# Reviewing a nanobody interface on a DUF2442 protein

The binder covered a run of β-strands and adjoining loops on a DUF2442 domain-containing protein from Cytophagales. This surface offered aromatic and aliphatic side chains, a threonine-bearing loop and strand backbone available for hydrogen bonding. All structures and binding effects described here were computed, and none was measured.

Target sequence, possibly one domain of the protein: MPNINRVEFTATAIYLHLSDGTFRSCLFTQACAAFLYHATPQQRANWTLEKRDSVISWPDLGVALTVDGWEIKQHVLTEAAVG

Starting binder, a 126-residue nanobody (VHH): QVQLVESGGGLVQAGDSLRLSCAASGRISDDYILAWFRQAPGKEREFVAAIVWVDDITYYADSVRGRFTISKDNAKNTVNLRMNSLKSEDTAIYYCAAIRMGFSVSSARPENYKYWGQGTQVTVSS

Modelled complex:
Amino acid sequence: MPNINRVEFTATAIYLHLSDGTFRSCLFTQACAAFLYHATPQQRANWTLEKRDSVISWPDLGVALTVDGWEIKQHVLTEAAVG
Amino acid sequence: QVQLVESGGGLVQAGDSLRLSCAASGRISDDYILAWFRQAPGKEREFVAAIVWVDDITYYADSVRGRFTISKDNAKNTVNLRMNSLKSEDTAIYYCAAIRMGFSVSSARPENYKYWGQGTQVTVSS
């Protein structure tokens, strides 16, 4: 199962580089990265990796992405998850 | 709809260089990934290189890294593959392909690519 080994931002998109040498990408104007569209560069960069690099979260934005095999799923973070 | 046409293939000797070009129809939108794949006789189509149209972000298969360079030309609406230090193992039909990016789209998986050219033959004699 690939995990996230590097995260890259450009002016237009986010790139999740996976341990198998591939990447997944999404423009900030696309639905898959819309939670980043109005975020500042500092907010975009304020992420953490969890669960052996299979989860990336933005606590300030309340969103996490989970790598589940060949899918990436978006989750809304709740206060219980912070607790 | 994107239509892709490859050119520049041919017969060369090991150690030679060759440049492939892929002409795309119409305007390529910012969410496109353009890639080269190749298929040798009796083998499955394998990833060679990709470029993200909007950002010039490039990716290469390990077997070609350092020898091949993918690039784009916005004015000509083309994607190019410069192949240096060619080996007999590089003999294949080379295909240009395109797909819109998204988190469910892997840059290196041919089954993710929706648009394909007809291919151009590259033959490297030893």

Residues are numbered sequentially along each chain, not by an antibody scheme. In each round a script mutated the template, meaning the best binder so far, and the variant was compared with it.

At the start, the binder's CDR1 rested on target L27 and F23, while CDR2 covered target T10, T12, Y15 and F23. CDR3 ran alongside the target strand spanning F23 to L27 and set its F103 among largely hydrophobic side chains.

## The strand and the threonine loop

Round 1 tried S107K, which ranked far lower than the template. Binder S107 had formed a backbone-to-backbone hydrogen bond with target F23 and packed against it. The variant had no reliable binding pose. Lysine retains the same backbone groups, so its long, charged side chain was probably hard to fit where the chains ran so close.

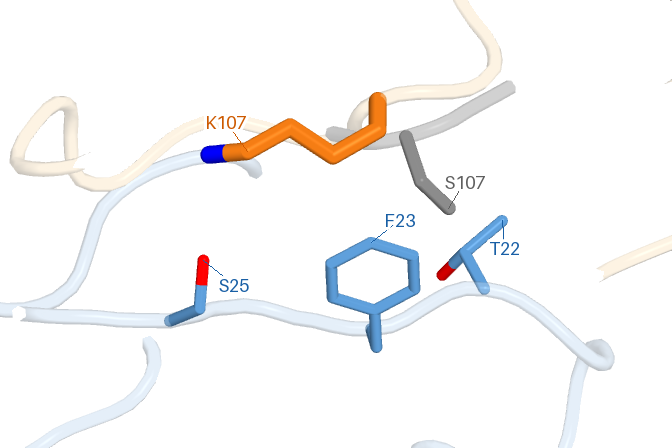
S107K near target T22, F23 and S25, with the old side chain in gray, the new one in orange and target residues in blue. Throughout, dashed lines are the polar contacts of just the one model drawn; the text follows the consensus of the predictions, so the two can differ.

In round 2, D55P/F103Y came out far behind in the prediction, with no dependable placement on the target. Binder D55 in CDR2 had hydrogen-bonded to target T10, T12 and Y15, which proline's side chain cannot do. Binder F103 had nestled among target I14, L16, C26, C32, L65 and I72, where a tyrosine hydroxyl might lack a partner. Either change could have been responsible.

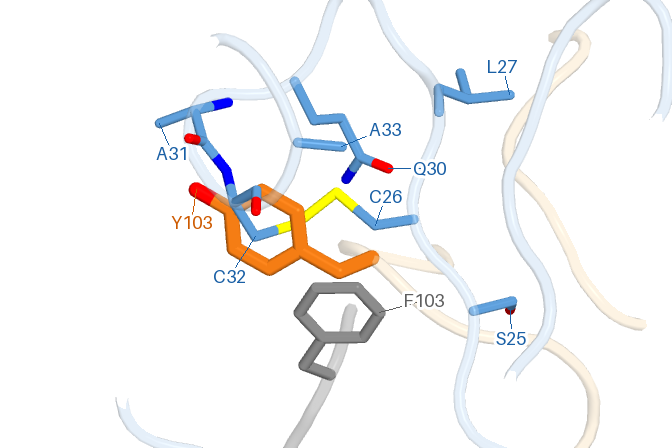
F103Y laid onto the template's pose, with target S25, C26, L27 and Q30 to A33.

D55Q/V105D, in round 3, was predicted to diminish binding sharply and left the pose uncertain. Glutamine can still hydrogen-bond, but it is longer than aspartate and uncharged, so it may have fitted the target's hydroxyl groups poorly. V105D added a charge at a CDR3 position that had only grazed target F23 and R24. Their effects could not be separated.

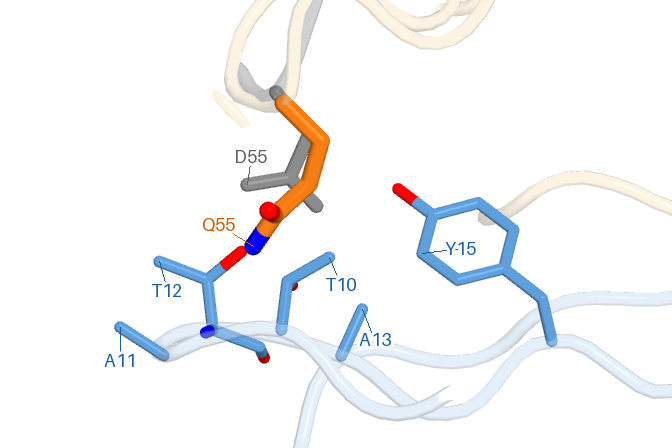
D55Q overlaid on the template's pose, beside target T10 to A13 and Y15.

## CDR3 around target S25

The predicted effect of G102K in round 4 was strongly negative. Binder G102 had paired its backbone with that of target S25, and no convincing complex was modelled with lysine. Glycine permits close approach and unusual backbone angles, and a side chain may have compromised either.

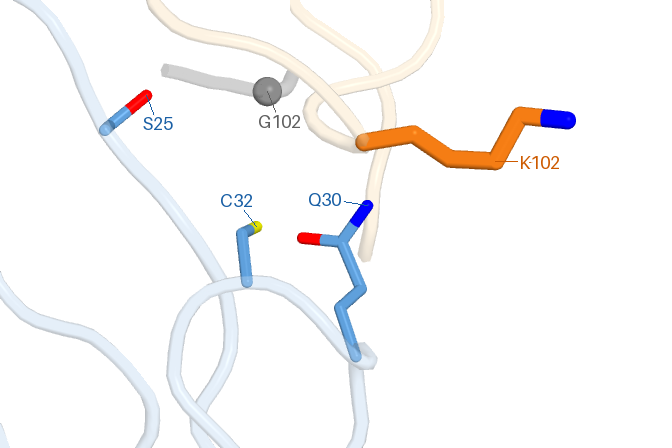
G102K placed on the template's pose, near target S25, Q30 and C32.

Round 5 combined G102D/S107K and ranked lower. Both binder positions had made backbone hydrogen bonds to the target strand, at S25 and F23 respectively, and both now carried charged side chains. The drop was smaller than with S107K alone, but without a trustworthy pose the contacts could not explain why.

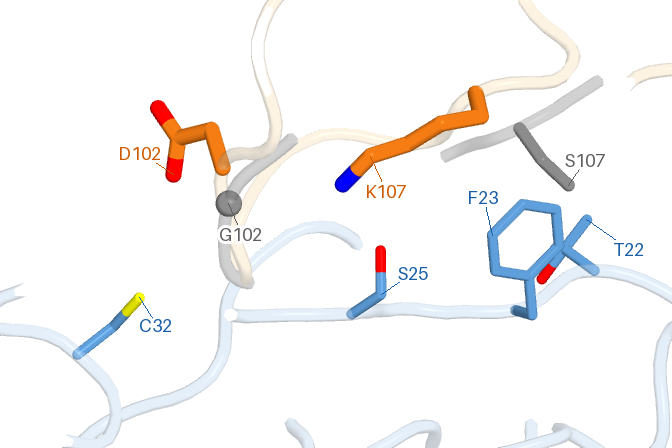
G102D and S107K with target T22, F23, S25 and C32.

With F103Q in round 6, the variant ranked much lower and could not be placed reliably. The binder's phenyl ring had filled the hydrophobic pocket, while its backbone bonded to target R24 and S25. A smaller, polar amide would probably leave that pocket underfilled and be costly to bury. Because this mutation stood alone, it tied the loss to position 103.

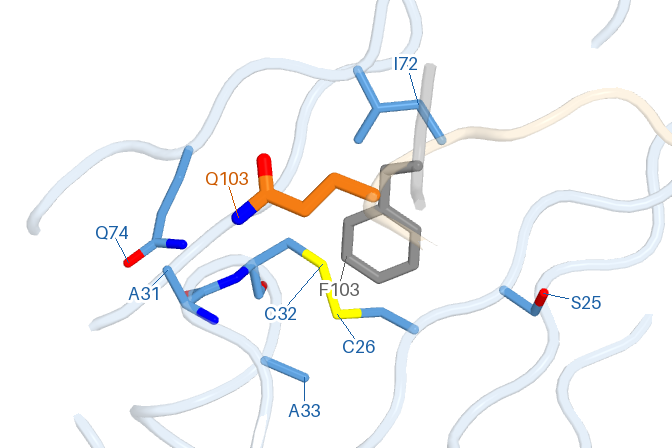
F103Q superimposed on the template's pose, among target S25, C26, A31 to A33, I72 and Q74.

Round 7 introduced M101L, and it came out well behind in the prediction. Binder M101 had lain across target S25, C26 and L27, with a backbone hydrogen bond to Q30. Leucine is also hydrophobic, yet gave no settled pose. This suggested that methionine's slender, unbranched shape mattered.

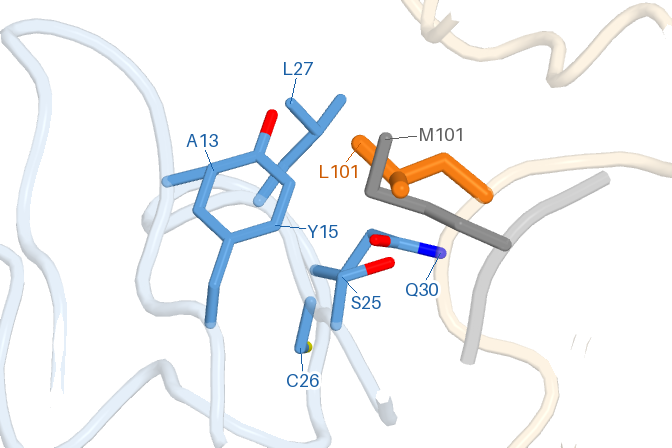
M101L laid onto the template's pose, near target A13, Y15, S25 to L27 and Q30.

## The threonine loop and the CDR1 rim

In round 8, D55F/S104R had a large negative predicted effect, and the binding mode was unresolved. Phenylalanine removed the carboxylate that had bonded to target T10, T12 and Y15. Binder S104 in CDR3 had only brushed target R24 and W70, and an arginine there might be repelled by R24. Neither explanation was tested separately in this round.

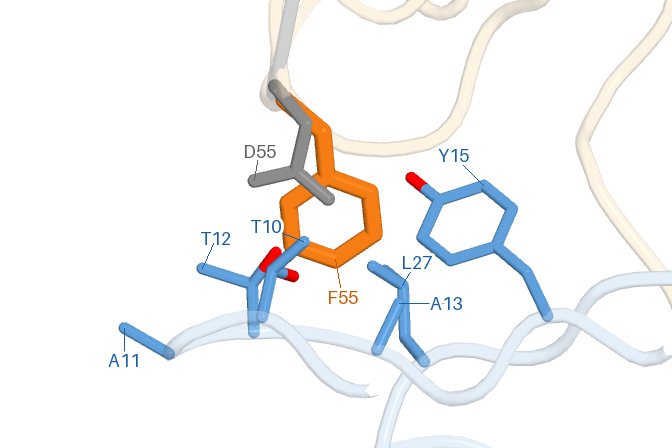
D55F overlaid on the template's pose, with target T10 to A13, Y15 and L27.

D55L/S107I followed in round 9 and ranked far lower, without a credible pose. Leucine resembles aspartate in outline but cannot accept side-chain hydrogen bonds from the threonine loop. Isoleucine added branched bulk where binder S107 had paired with target F23. Both were plausible causes.

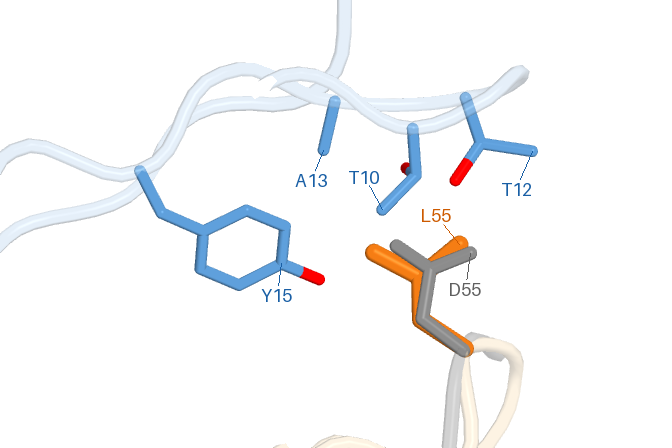
D55L placed on the template's pose, beside target T10, T12, A13 and Y15.

Round 10 tested D55Y alone, which was predicted to diminish binding greatly. No reliable pose remained, so changing binder position 55 was enough to unsettle the modelled complex. Together with the earlier substitutions, this suggested that target T10, T12 and Y15 suited a compact carboxylate, for which a hydroxyl on a long ring was no substitute.

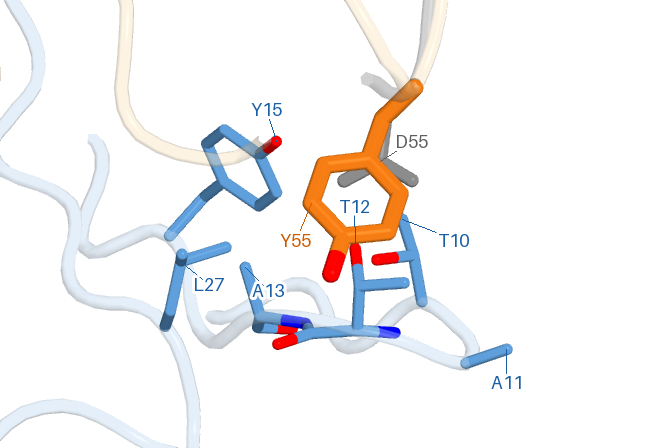
D55Y superimposed on the template's pose, near target T10 to A13, Y15 and L27.

The pair D30Y/D55P came out far behind in the prediction in round 11, with no well-defined complex. Binder D30 in CDR1 had made only glancing contact with target L27. Proline again removed the side-chain hydrogen bonds at binder position 55, so the result said little about the tyrosine.

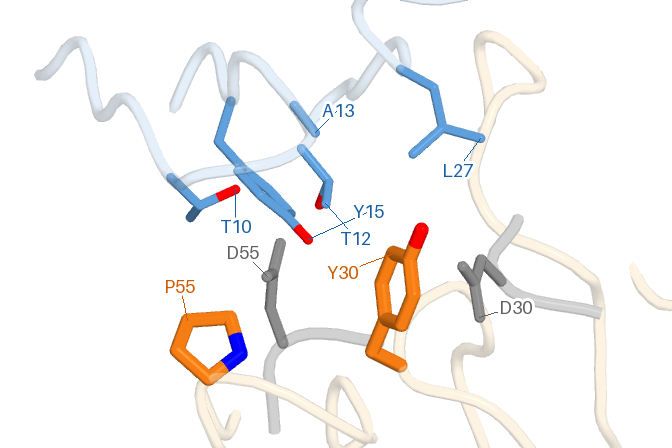
D30Y and D55P with target T10, T12, A13, Y15 and L27.

For D30S in round 12, the predicted effect was strongly negative, and the pose was again uncertain. The aspartate's faint contact with target L27 did not explain a loss this large. It may have helped shape CDR1 or contributed through its charge.

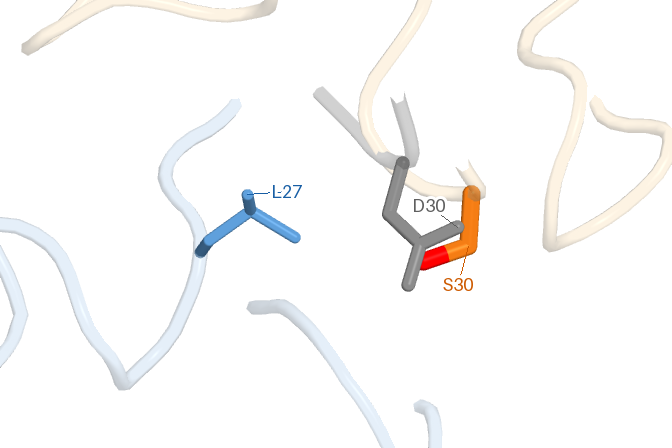
D30S beside target L27.

## The aromatic patch and the hydrophobic pocket

Round 13 brought V52M/S104D, which ranked about level with the template and was not kept. In CDR2, methionine packed against target Y15 and F23 just as valine had. Binder D104 stayed at the fringe of target R24 and lost serine's light touch on W70. Both changes appeared tolerable, although opposing effects could have cancelled.

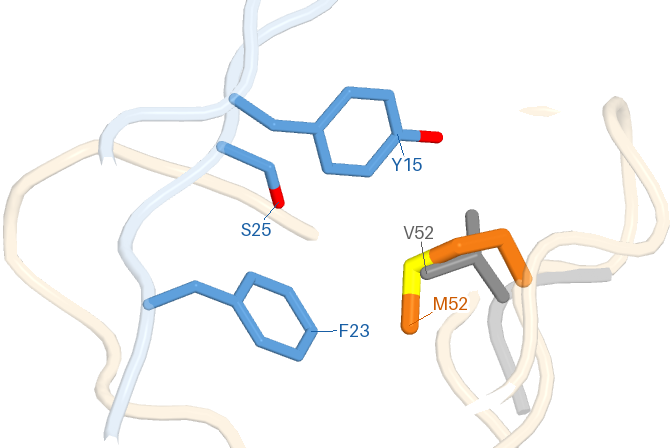
V52M against target Y15, F23 and S25.

M101T, in round 14, ranked much lower and yielded no dependable pose. Threonine is short, branched and partly polar, and probably could not span target S25 to L27 as methionine had. With the leucine result, this pointed to a preference for a long, flexible side chain at binder position 101.

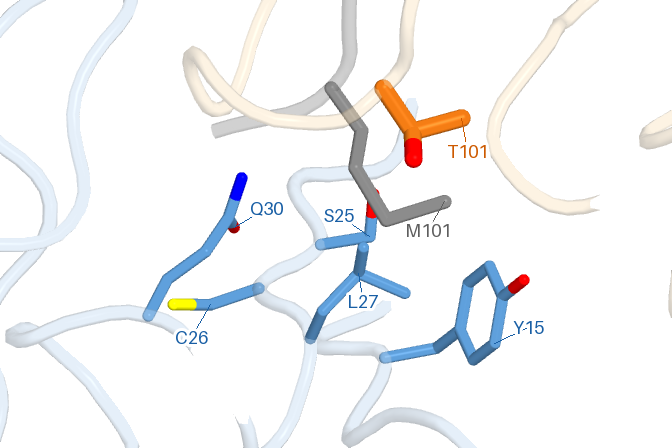
M101T laid onto the template's pose, near target Y15, S25 to L27 and Q30.

In round 15, I57M/F103W came out ahead in the prediction and became the template. Binder M57 in CDR2 kept isoleucine's packing on target Y15 and also reached E8. Binder W103 retained the pocket contacts and the backbone bond to target R24. It lost the backbone pairing with S25 but gained a hydrogen bond to the backbone of C32.

Tryptophan offers a broad hydrophobic ring with an NH donor, which plausibly suited a greasy pocket bordered by backbone carbonyls. Neither mutation was tried alone, so the gain belonged to the pair.

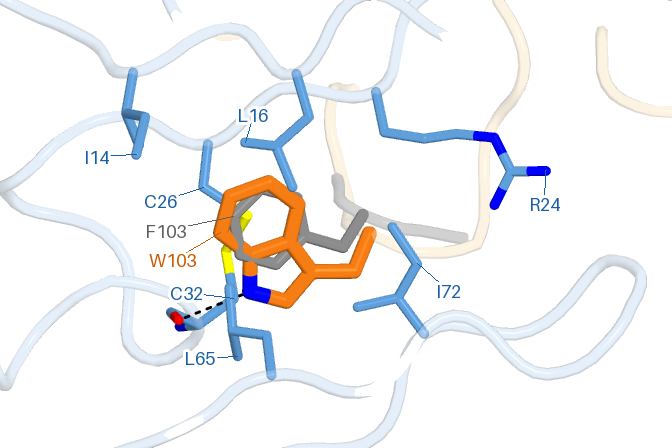
F103W among target I14, L16, R24, C26, C32, L65 and I72.

V52T/A108G, in round 16, was predicted to boost binding, and both mutations were carried forward. Threonine has nearly valine's shape, and binder T52 kept the packing on target Y15 and F23 while adding a hydrogen bond to Y15. In CDR3, G108 only skimmed target T22, as alanine had. Binder D31 also gained contact with target Q30. The new hydrogen bond was a plausible cause, but glycine's flexibility might have contributed.

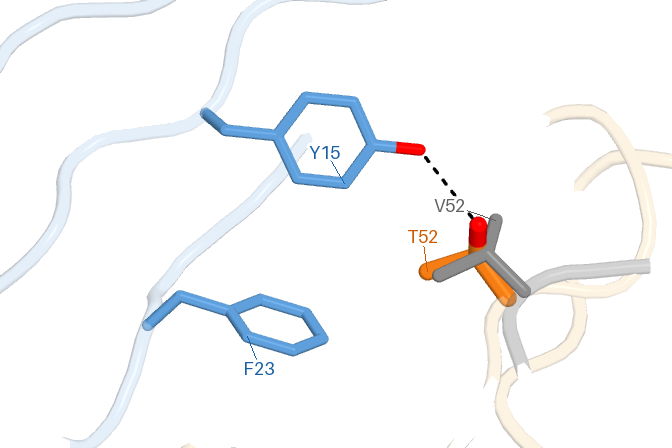
V52T beside target Y15 and F23.

## The CDR3 flank and the aromatic patch

Round 17 made P110E, which ranked higher and became the template. Neither proline nor glutamate held a steady contact with the target, so local contacts did not explain the gain. Elsewhere, binder M57 picked up target H17 and F23, and binder S104 packed on target E71. Replacing the rigid proline may have let the loops settle differently.

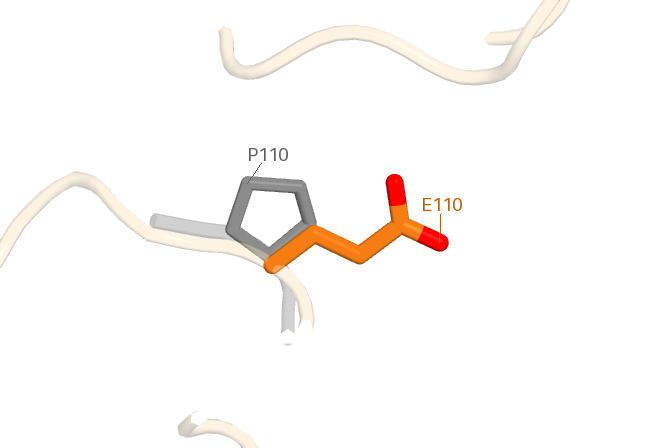
P110E, with no target residue close enough to be drawn.

The predicted effect of T52L/R109I in round 18 was strongly negative, with no reliable pose, and neither mutation was kept. Leucine could not reproduce binder T52's hydrogen bond to target Y15, while isoleucine replaced the CDR3 arginine that had packed on target W70. Valine and methionine had been tolerated at position 52, so neither the missing hydroxyl nor size alone was a sufficient explanation. Leucine's branching or the loss of arginine could have been responsible.

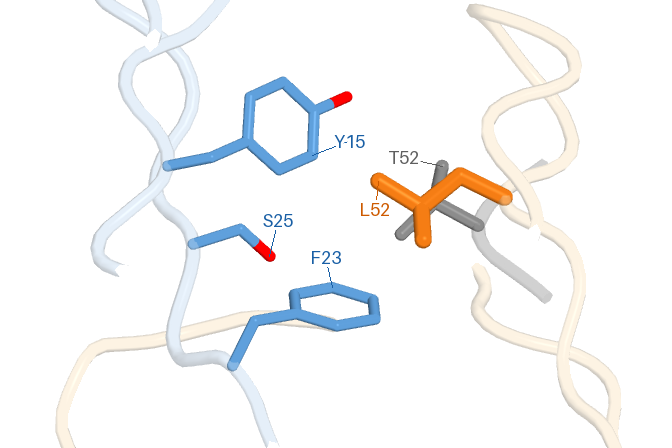
T52L near target Y15, F23 and S25.

## The assembled interface

The best design was the round 17 template, carrying V52T/I57M/F103W/A108G/P110E. It ranked far higher than the starting nanobody, and its interface was modelled with confidence.

Final sequence: QVQLVESGGGLVQAGDSLRLSCAASGRISDDYILAWFRQAPGKEREFVAAITWVDDMTYYADSVRGRFTISKDNAKNTVNLRMNSLKSEDTAIYYCAAIRMGWSVSSGREENYKYWGQGTQVTVSS

In this model, binder W103 also hydrogen-bonded to target Q74, and binder S104 to the backbone of target I72. Binder Y59 lay along target G21 to F23, and binder S106 rested on target R24.

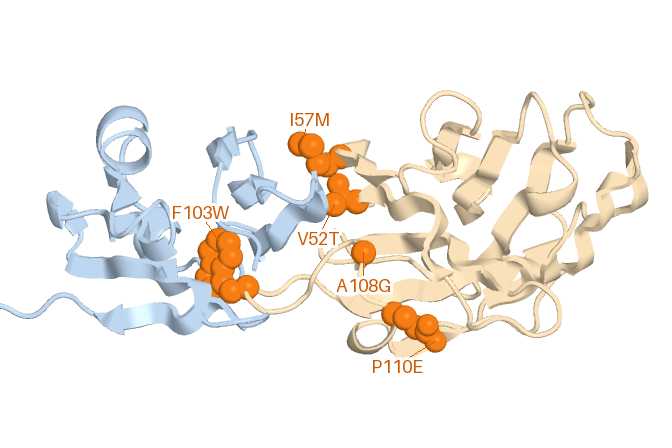
The whole final complex, with the target in pale blue, the binder in pale orange and side chains that differ from the start as orange spheres.

## What this target wants

The predictions favored a CDR3 held close to the target strand from F23 to L27, with unbranched methionine at binder position 101, glycine at 102 and a small serine at 107. They favored a large aromatic at 103 in the pocket lined by target I14, L16, C26, C32, L65 and I72. Tryptophan appeared there in the best design, having arrived together with M57.

On the CDR2 side, the models favored aspartate at 55 for target T10, T12 and Y15. They also supported a small hydroxyl-bearing side chain at 52 and a flexible hydrophobic one at 57 over target Y15 and F23, though both gains came from paired mutations. Away from the core, they favored keeping binder D30 and using glutamate at 110, for reasons the contacts did not establish. Binder R109 against target W70 was prudent to retain.

The predictions argued against branched side chains at binder position 101, bulky or charged ones at 102 and 107, a polar amide at 103, and any of the tested replacements for the carboxylate at 55.